# Shaping a minibinder for a DUF1828 protein

The target is a DUF1828 domain-containing protein from Schleiferilactobacillus harbinensis, and the sequence used here may cover just one domain. Its site comprises the edge of a β-sheet, the sheet's hydrophobic face, and the neighbouring helices and loops.

Target sequence: MQTTFQFSCIDDSHIRFNTPLTAPYGDGITLLITAHDDDRFLVSDQGYTIWNLESRGISMTRSGSARFDQLQKIVHNNYADFDPATLNIFMAGTRAVLPTMINAVLNTVLTVSDFAFSKVFLPE

The binder has 68 residues and meets this site with a strand and two helices.

Starting binder: MELRFRFEPTSESRRRLEFAREVFEALIEAAEQSGDSRNPRLREFFRFLLRHRDPVREFLRELLRRAQ

Structure prediction before any mutation:
Amino acid sequence: MQTTFQFSCIDDSHIRFNTPLTAPYGDGITLLITAHDDDRFLVSDQGYTIWNLESRGISMTRSGSARFDQLQKIVHNNYADFDPATLNIFMAGTRAVLPTMINAVLNTVLTVSDFAFSKVFLPE
Amino acid sequence: MELRFRFEPTSESRRRLEFAREVFEALIEAAEQSGDSRNPRLREFFRFLLRHRDPVREFLRELLRRAQ
Repeated sequence: MQTTFQFSCIDDSHIRFNTPLTAPYGDGITLLITAHDDDRFLVSDQGYTIWNLESRGISMTRSGSARFDQLQKIVHNNYADFDPATLNIFMAGTRAVLPTMINAVLNTVLTVSDFAFSKVFLPE
Repeated sequence: MELRFRFEPTSESRRRLEFAREVFEALIEAAEQSGDSRNPRLREFFRFLLRHRDPVREFLRELLRRAQ
């Protein structure tokens, strides 16, 4: 199995990791690290996790649904955040917290992806 | 599993390289903090990163030296 880790500096404030980790559909997991002014950073999956699931008919964001409730629990339990307008799974923080932020977003993305395909494909 | 870096030369290559080094070190720290991850694929990835951290550090150090 060929997997590639790619580390790309897009510009002075954005780095993209293409991790060798794959979602169940075979798509690679990618993170974006954004640097802002005043020691502020954002780690984000750019909304790709939820977008990929929804493009394959797996809705994770319908209000009141069991899958949405579980998404919220997974995000909370991994100390990440979720923005329903952008579908981003993310965490913001300072440079000192950046390792924690990377772990939080990675674990959230992996857990959401694994849940969406575990055992039984749940409708809605 | 392959490791590839993509850096393109620009008039601001040193600043980008310093940013990339900073983020790489944070990634290594993340891997060190989660060495016992329960997800087998994440654990394999983190072990791969830790195994290659010194060659990558040397590569980035050399790029930074040449960016002067």

All structures and outcomes described here are computed predictions, and none has been measured. In each round, a script makes replacements in the current lead, the best design so far, and the result is compared with that lead. Target residues are always introduced as such; all others belong to the binder.

## The strand edge and the helices beside it

Round 1 makes E2F/R41W. The backbone of E2 pairs with target T3 and F5, while R41 hydrogen-bonds to the backbone of target T22 and forms a salt bridge with target D114. The design ranks far worse. It cannot be placed reliably on the target, so the loss of arginine's polar contacts is only a possible explanation.

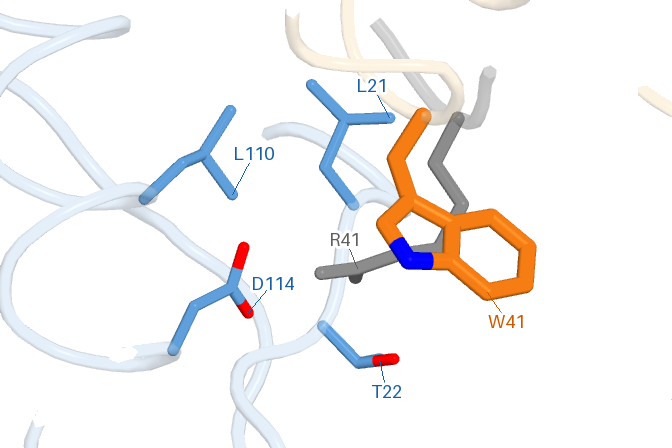
R41W near target L21, T22, L110 and D114, with the old side chain gray, the new one orange and target residues blue. Dashes in these pictures mark polar contacts in a single prediction; only those that persist from model to model count as bonds in the text.

Round 2 tries Q33Y/F46Y. Q33 grazes target P99, T100 and N103, and F46 rests against target N103 and L106. The ranking hardly moves, so the lead stays. Y46 hydrogen-bonds to target N103, but Y33 finds no lasting partner. A new hydrogen bond may gain little when it replaces one to water.

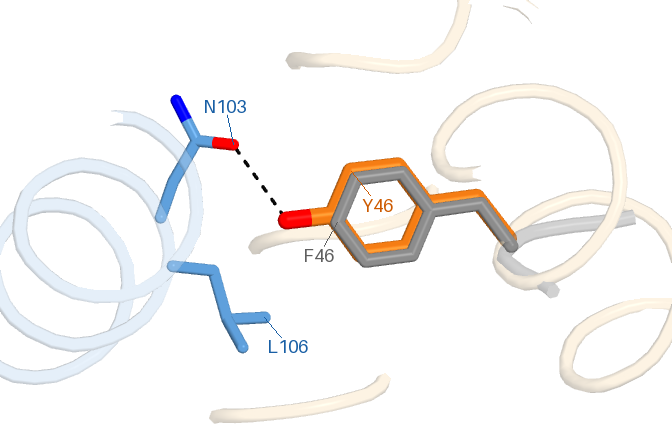
F46Y beside target N103 and L106.

In round 3, F5Y/A30K alters F5, which lies against target F7, and A30, which touches target P99 and I102 and bonds through its backbone to target N103. A much weaker binder is expected. Y5 only brushes target F5, while K30 lies along target P99 and N103. Both replacements bring polar groups to hydrophobic contacts, and either could be responsible.

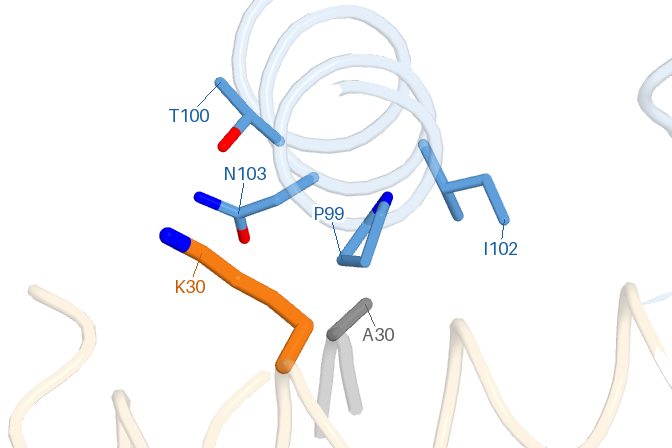
A30K among target P99, T100, I102 and N103.

Round 4 tests E2A/V23I, changing the strand-pairing E2 along with V23, which sits on target F7, I15 and I33. It ranks about level with the lead and is set aside. I23 additionally reaches target F41, and A2 still pairs with target T3, as backbone bonding needs no glutamate side chain.

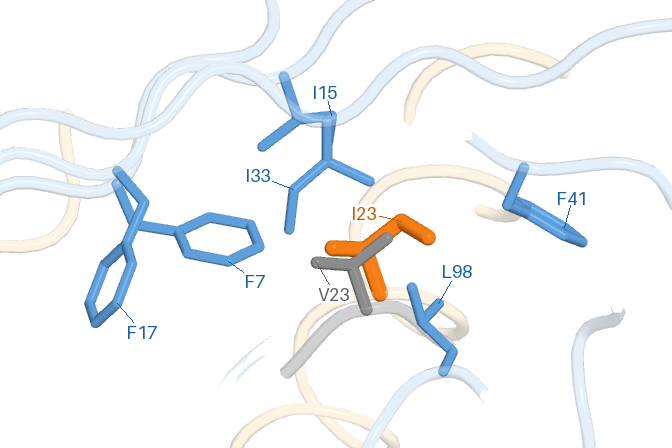
V23I with target F7, I15, F17, I33, F41 and L98.

Round 5 brings R15K/A20D to the first helix, where R15 forms a salt bridge with target D12 and A20 faces target F7. The pair ranks far worse, and no trustworthy complex emerges. Lysine preserves the charge, so the likelier culprit is aspartate, which is costly to bury against an aromatic ring.

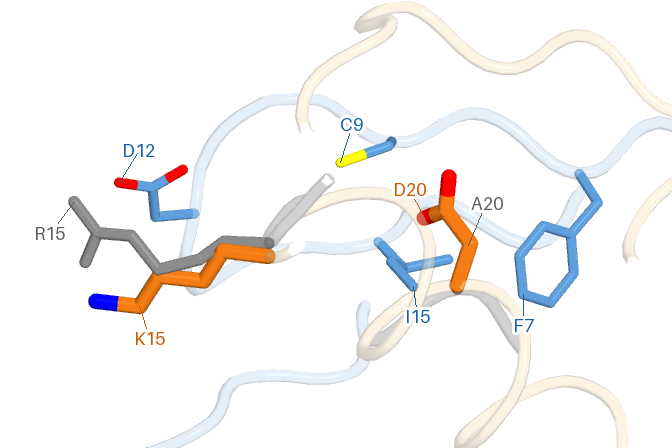
A20D and R15K near target F7, C9, D12 and I15.

Round 6 makes L27I/F45Y. L27 contacts target F5, F17 and I102, and F45 covers target F5, P20 and L21. Expected binding is about the same, and neither replacement is kept. I27 trades target I102 for target F7, while Y45 adds target F17 and T19. These conservative swaps seem to preserve the hydrophobic fit.

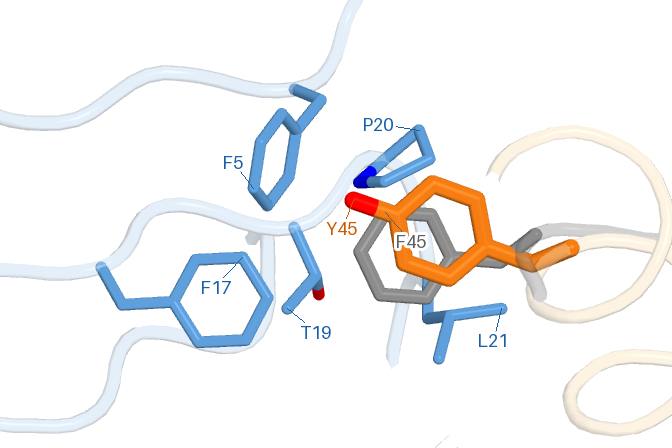
F45Y against target F5, F17, T19, P20 and L21.

In round 7, A20G/Q33Y removes the methyl group facing target F7 and again replaces the glutamine skimming target P99, T100 and N103. This design ranks worse. G20 scarcely reaches target F7 and I15, and Y33 has no stable contact. Since Q33Y is tolerated in round 2, suspicion falls on glycine, which offers less packing and tends to destabilize helices.

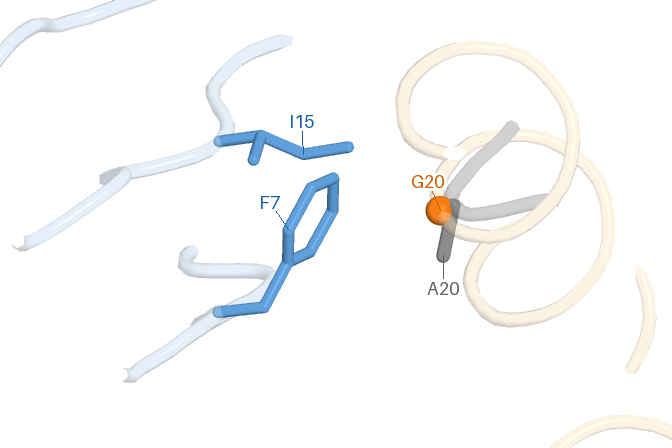
A20G beside target F7 and I15.

Round 8 combines E2A/V56I. E2 pairs with target T3 and F5, whereas V56, in the second helix, has no persistent contact. The result ranks better and becomes the current lead. I56 reaches target F5, A2 pairs with target T3, and R4 and R6 gain backbone bonds along the sheet edge. E2A brings no gain alongside V23I in round 4, which suggests that the larger isoleucine helps, though it is never tested alone.

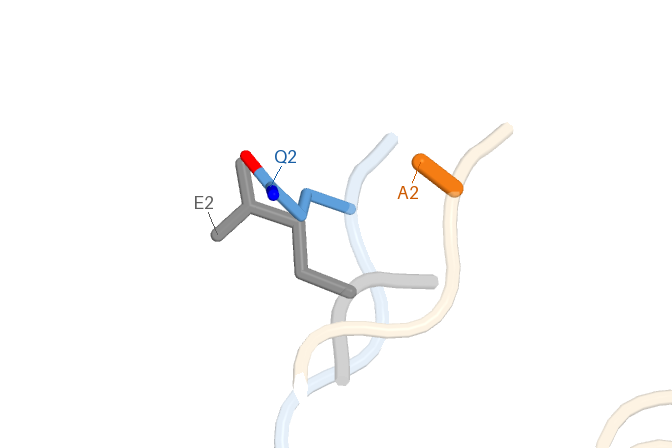
E2A near target Q2, with the old binder laid onto the new pose.

## The first helix and its flanking loops

Round 9 tries P9E/E29L. P9 lightly touches target C9, and E29 leans on target P99. With the ranking essentially unchanged, the lead stays. L29 keeps the proline contact and E9 has no steady partner, so neither appears to offer the target anything new.

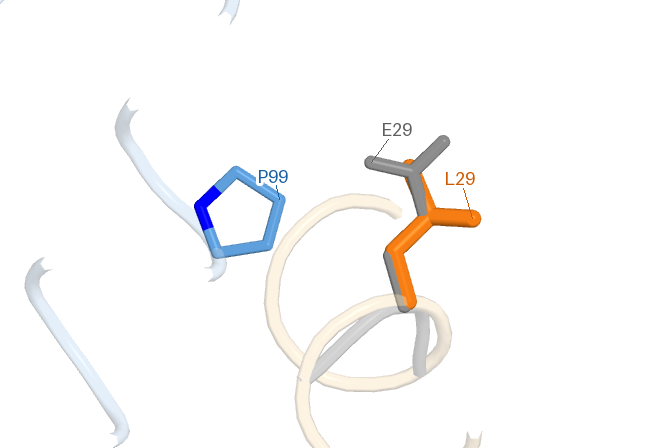
E29L beside target P99.

Round 10 makes P9Q/V23L/S34F. The loop residues P9 and S34 only graze target C9 and N103, respectively, while V23 sits on target F7, I15 and I33. This is expected to be a stronger binder, and all three replacements carry forward. Q9 settles against target C9, L23 keeps valine's partners, and F34 covers target T100 and N103. Fuller packing at both ends of the helix plausibly helps, but the contributions cannot be separated.

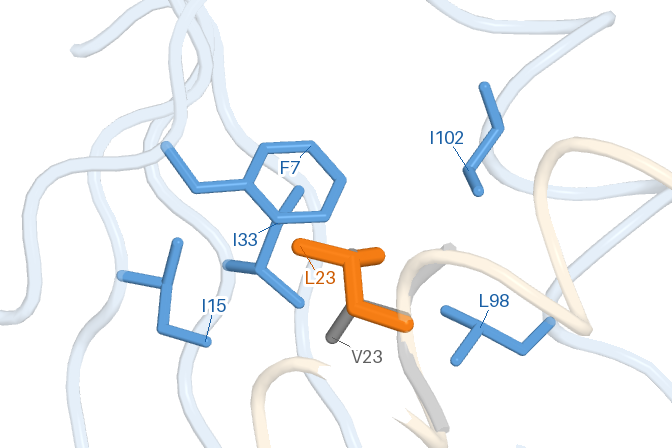
V23L among target F7, I15, I33, L98 and I102.

In round 11, the replacements are R16K/L42I. R16 lies along target C9, D11 and D12, forming a salt bridge with the last, and L42 touches target L106. The design ranks about the same and is not adopted. K16 keeps the packing without the bridge, while I42 adds target N107 and L110. Either the bridge matters little or the changes offset each other.

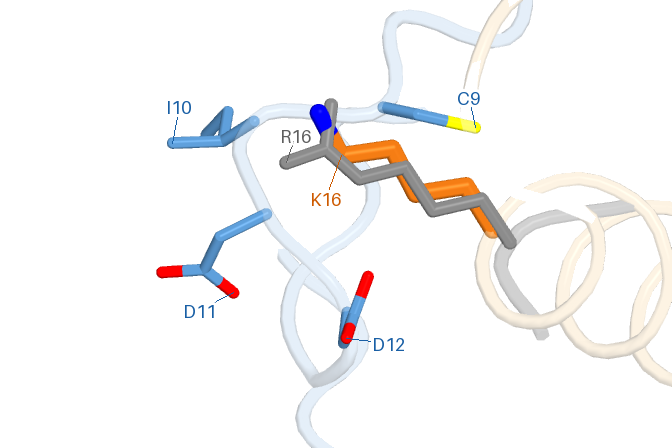
R16K alongside target C9, I10, D11 and D12.

Round 12 tests E29K/F34I/I56M. E29 now forms a salt bridge with target R95 besides touching target P99, F34 covers target T100 and N103, and I56 meets target F5. The combination ranks worse. K29 loses the bridge, I34 only skims target N103 and N107, and M56 retains its partner. Both the charge reversal and the missing ring are plausible costs.

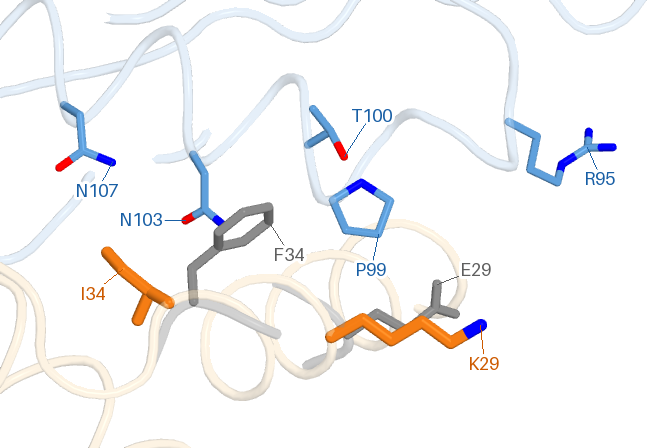
F34I and E29K with target R95, P99, T100, N103 and N107.

## The aromatic patch around target F5 and F17

Round 13 makes R15L/L27F. R15 pairs its charge with target D12, and L27 nestles against target F5, F7 and F17. A weaker binder is expected. L15 loses hold of the target, while F27 leaves target F7 and extends to target L31, I33 and I102. The backbone bond from E8 to target C9 also goes. The lost salt bridge or crowding by the ring may outweigh the wider reach.

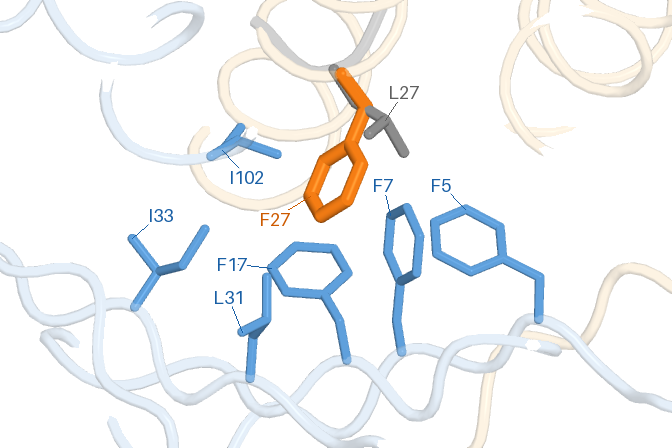
L27F among target F5, F7, F17, L31, I33 and I102.

Round 14 tries R15I/E25G/F45W. R15 bridges to target D12, E25 brushes target R95, and F45 contacts target F5, F17, P20 and L21. This design ranks far worse. I15 touches target D12 without a charge to offer, G25 has no lasting contact, and W45 adds target T19. The missing bridge, a glycine within the helix and the bulkier ring could each contribute.

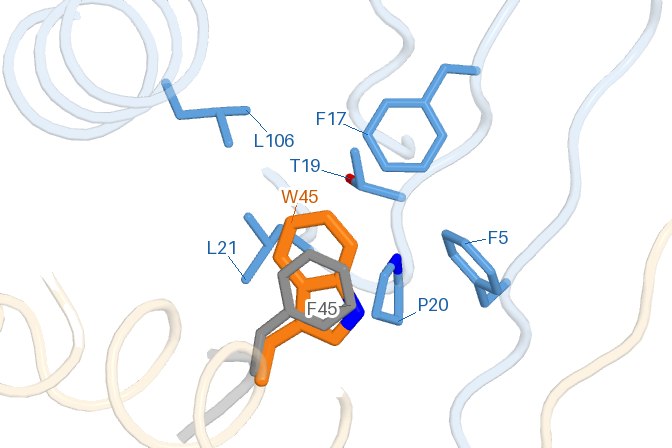
F45W with target F5, F17, T19, P20, L21 and L106.

Round 15, E25Q/F45Q, revisits the glutamate near target R95 and the ring spanning target F5, F17, P20 and L21. Binding is expected to be much weaker. Q25 remains marginal, but Q45 keeps only target P20, and R4 and R6 lose their backbone bonds to target F5. The likely lesson is that a polar side chain cannot stand in for the ring on this hydrophobic patch.

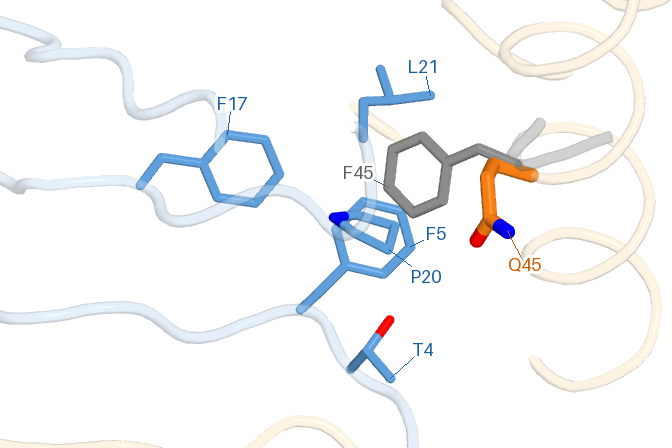
F45Q near target T4, F5, F17, P20 and L21.

## The polar rim

Round 16 makes R4T/L42W. R4 hydrogen-bonds to target Q2, touches target T4 and pairs with the backbone of target T3 and F5; L42 rests on target L106. The result ranks worse. T4 preserves arginine's contacts, while W42 adds target L21 and a hydrogen bond to target N103. F45 loses target L21, so tryptophan may be displacing its neighbour.

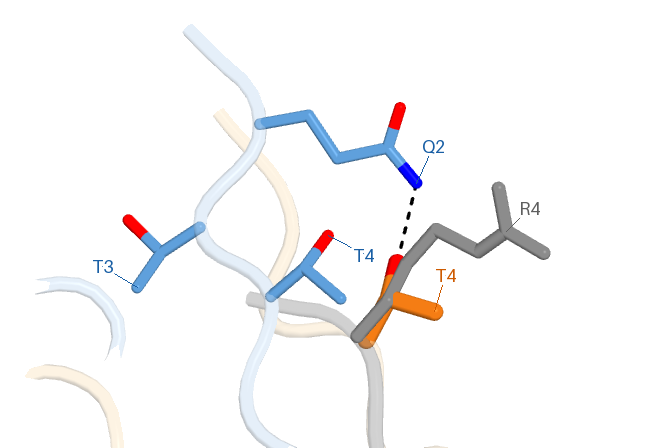
R4T beside target Q2, T3 and T4.

In round 17, R16E/R41Q replaces two arginines. R16 lies along target C9 and D11 and bridges to target D12, while R41 bonds to the backbone of target T22 and bridges to target D114. The design ranks better and becomes the current lead. Both salt bridges disappear, and E16 even sits near the like charge of target D12. Q41 keeps the hydrogen bond and adds target L21. Elsewhere, T10, S13 and E22 gain contacts with target I10, D12 and F41, respectively. These may compensate, though the contacts do not fully explain the gain.

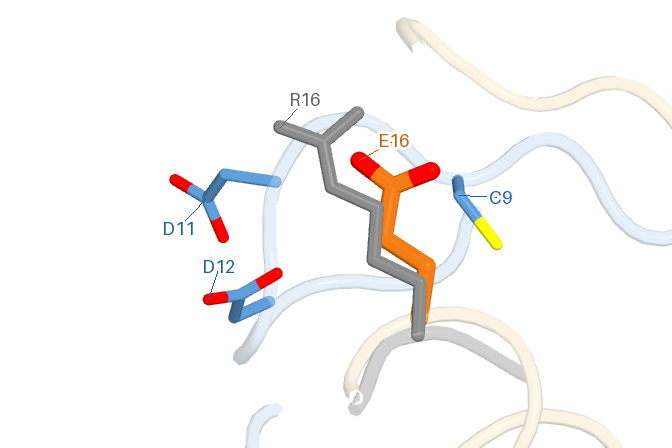
R16E near target C9, D11 and D12.

## The inner face of the first helix

Round 18 tests A20W/A30I. A20 now just grazes target F7 and I15, and A30 lies against target P99. The pair ranks far worse, leaving no dependable model of the complex. A light contact need not mean spare room, and larger side chains here probably keep the helix from seating.

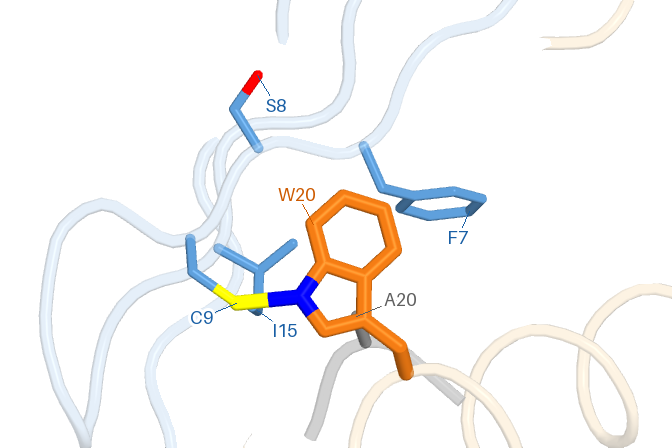
A20W with target F7, S8, C9 and I15.

Round 19 makes F5E/A26E/E29W. F5 rests on target F5 and F7, A26 meets target L98 and P99, and E29 touches target P99 and bridges to target R95. A far weaker binder is expected, and its placement is too uncertain to read contacts from. Putting charges on hydrophobic surfaces is a likely cause, perhaps compounded by removing the salt bridge.

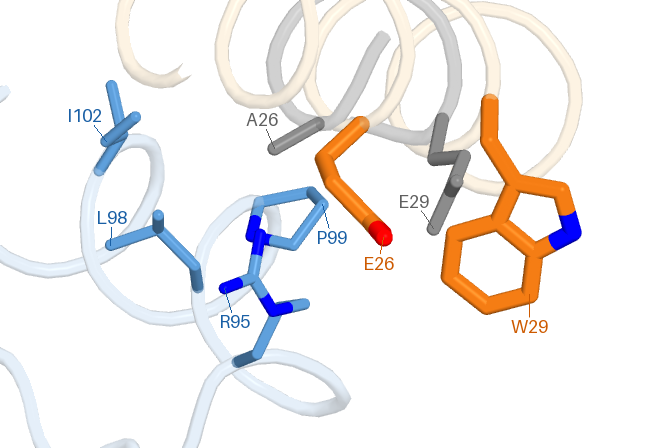
A26E and E29W near target R95, L98, P99 and I102.

## The whole interface

The best design is the lead from round 17, carrying E2A/P9Q/R16E/V23L/S34F/R41Q/V56I. It ranks far better than the start, and its interface is predicted with confidence.

Final binder: MALRFRFEQTSESRRELEFARELFEALIEAAEQFGDSRNPQLREFFRFLLRHRDPIREFLRELLRRAQ

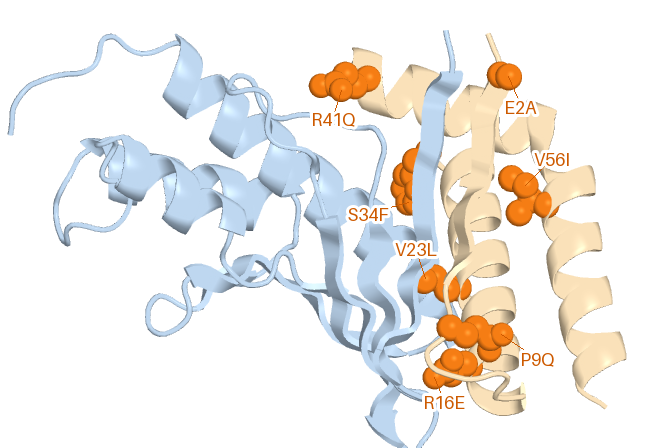
The final complex, with the target pale blue, the binder pale orange and side chains that differ from the start as orange spheres.

The predictions favor a binder that extends the target's sheet and covers its hydrophobic face. Positions 2, 4, 6 and 8 supply the backbone pairing, with alanine sufficient at 2. Around target F5, F7, I15 and F17, the favored design uses aromatic rings at 5, 7, 19, 24 and 45 and medium aliphatic side chains at 23, 27, 49 and 56. Phenylalanine or tyrosine suits 45, and leucine or isoleucine suits 27. Alanine remains the preferred choice at 20, 26 and 30, along the inner face of the first helix.

At the rim, the predictions favor F34 against target T100 and N103, a hydrogen-bonding side chain such as glutamine at 41, and R15 opposite target D12. E29 pairs with target R95, whereas the salt bridges from 16 and 41 appear dispensable.

Because the replacements come in groups, the warnings are inferences. They point away from charges at 5, 20, 26 or 30, glycine within the first helix, glutamine at 45, and larger rings at 20, 27, 42 or 45. Reaching more target residues does not by itself make a design rank better.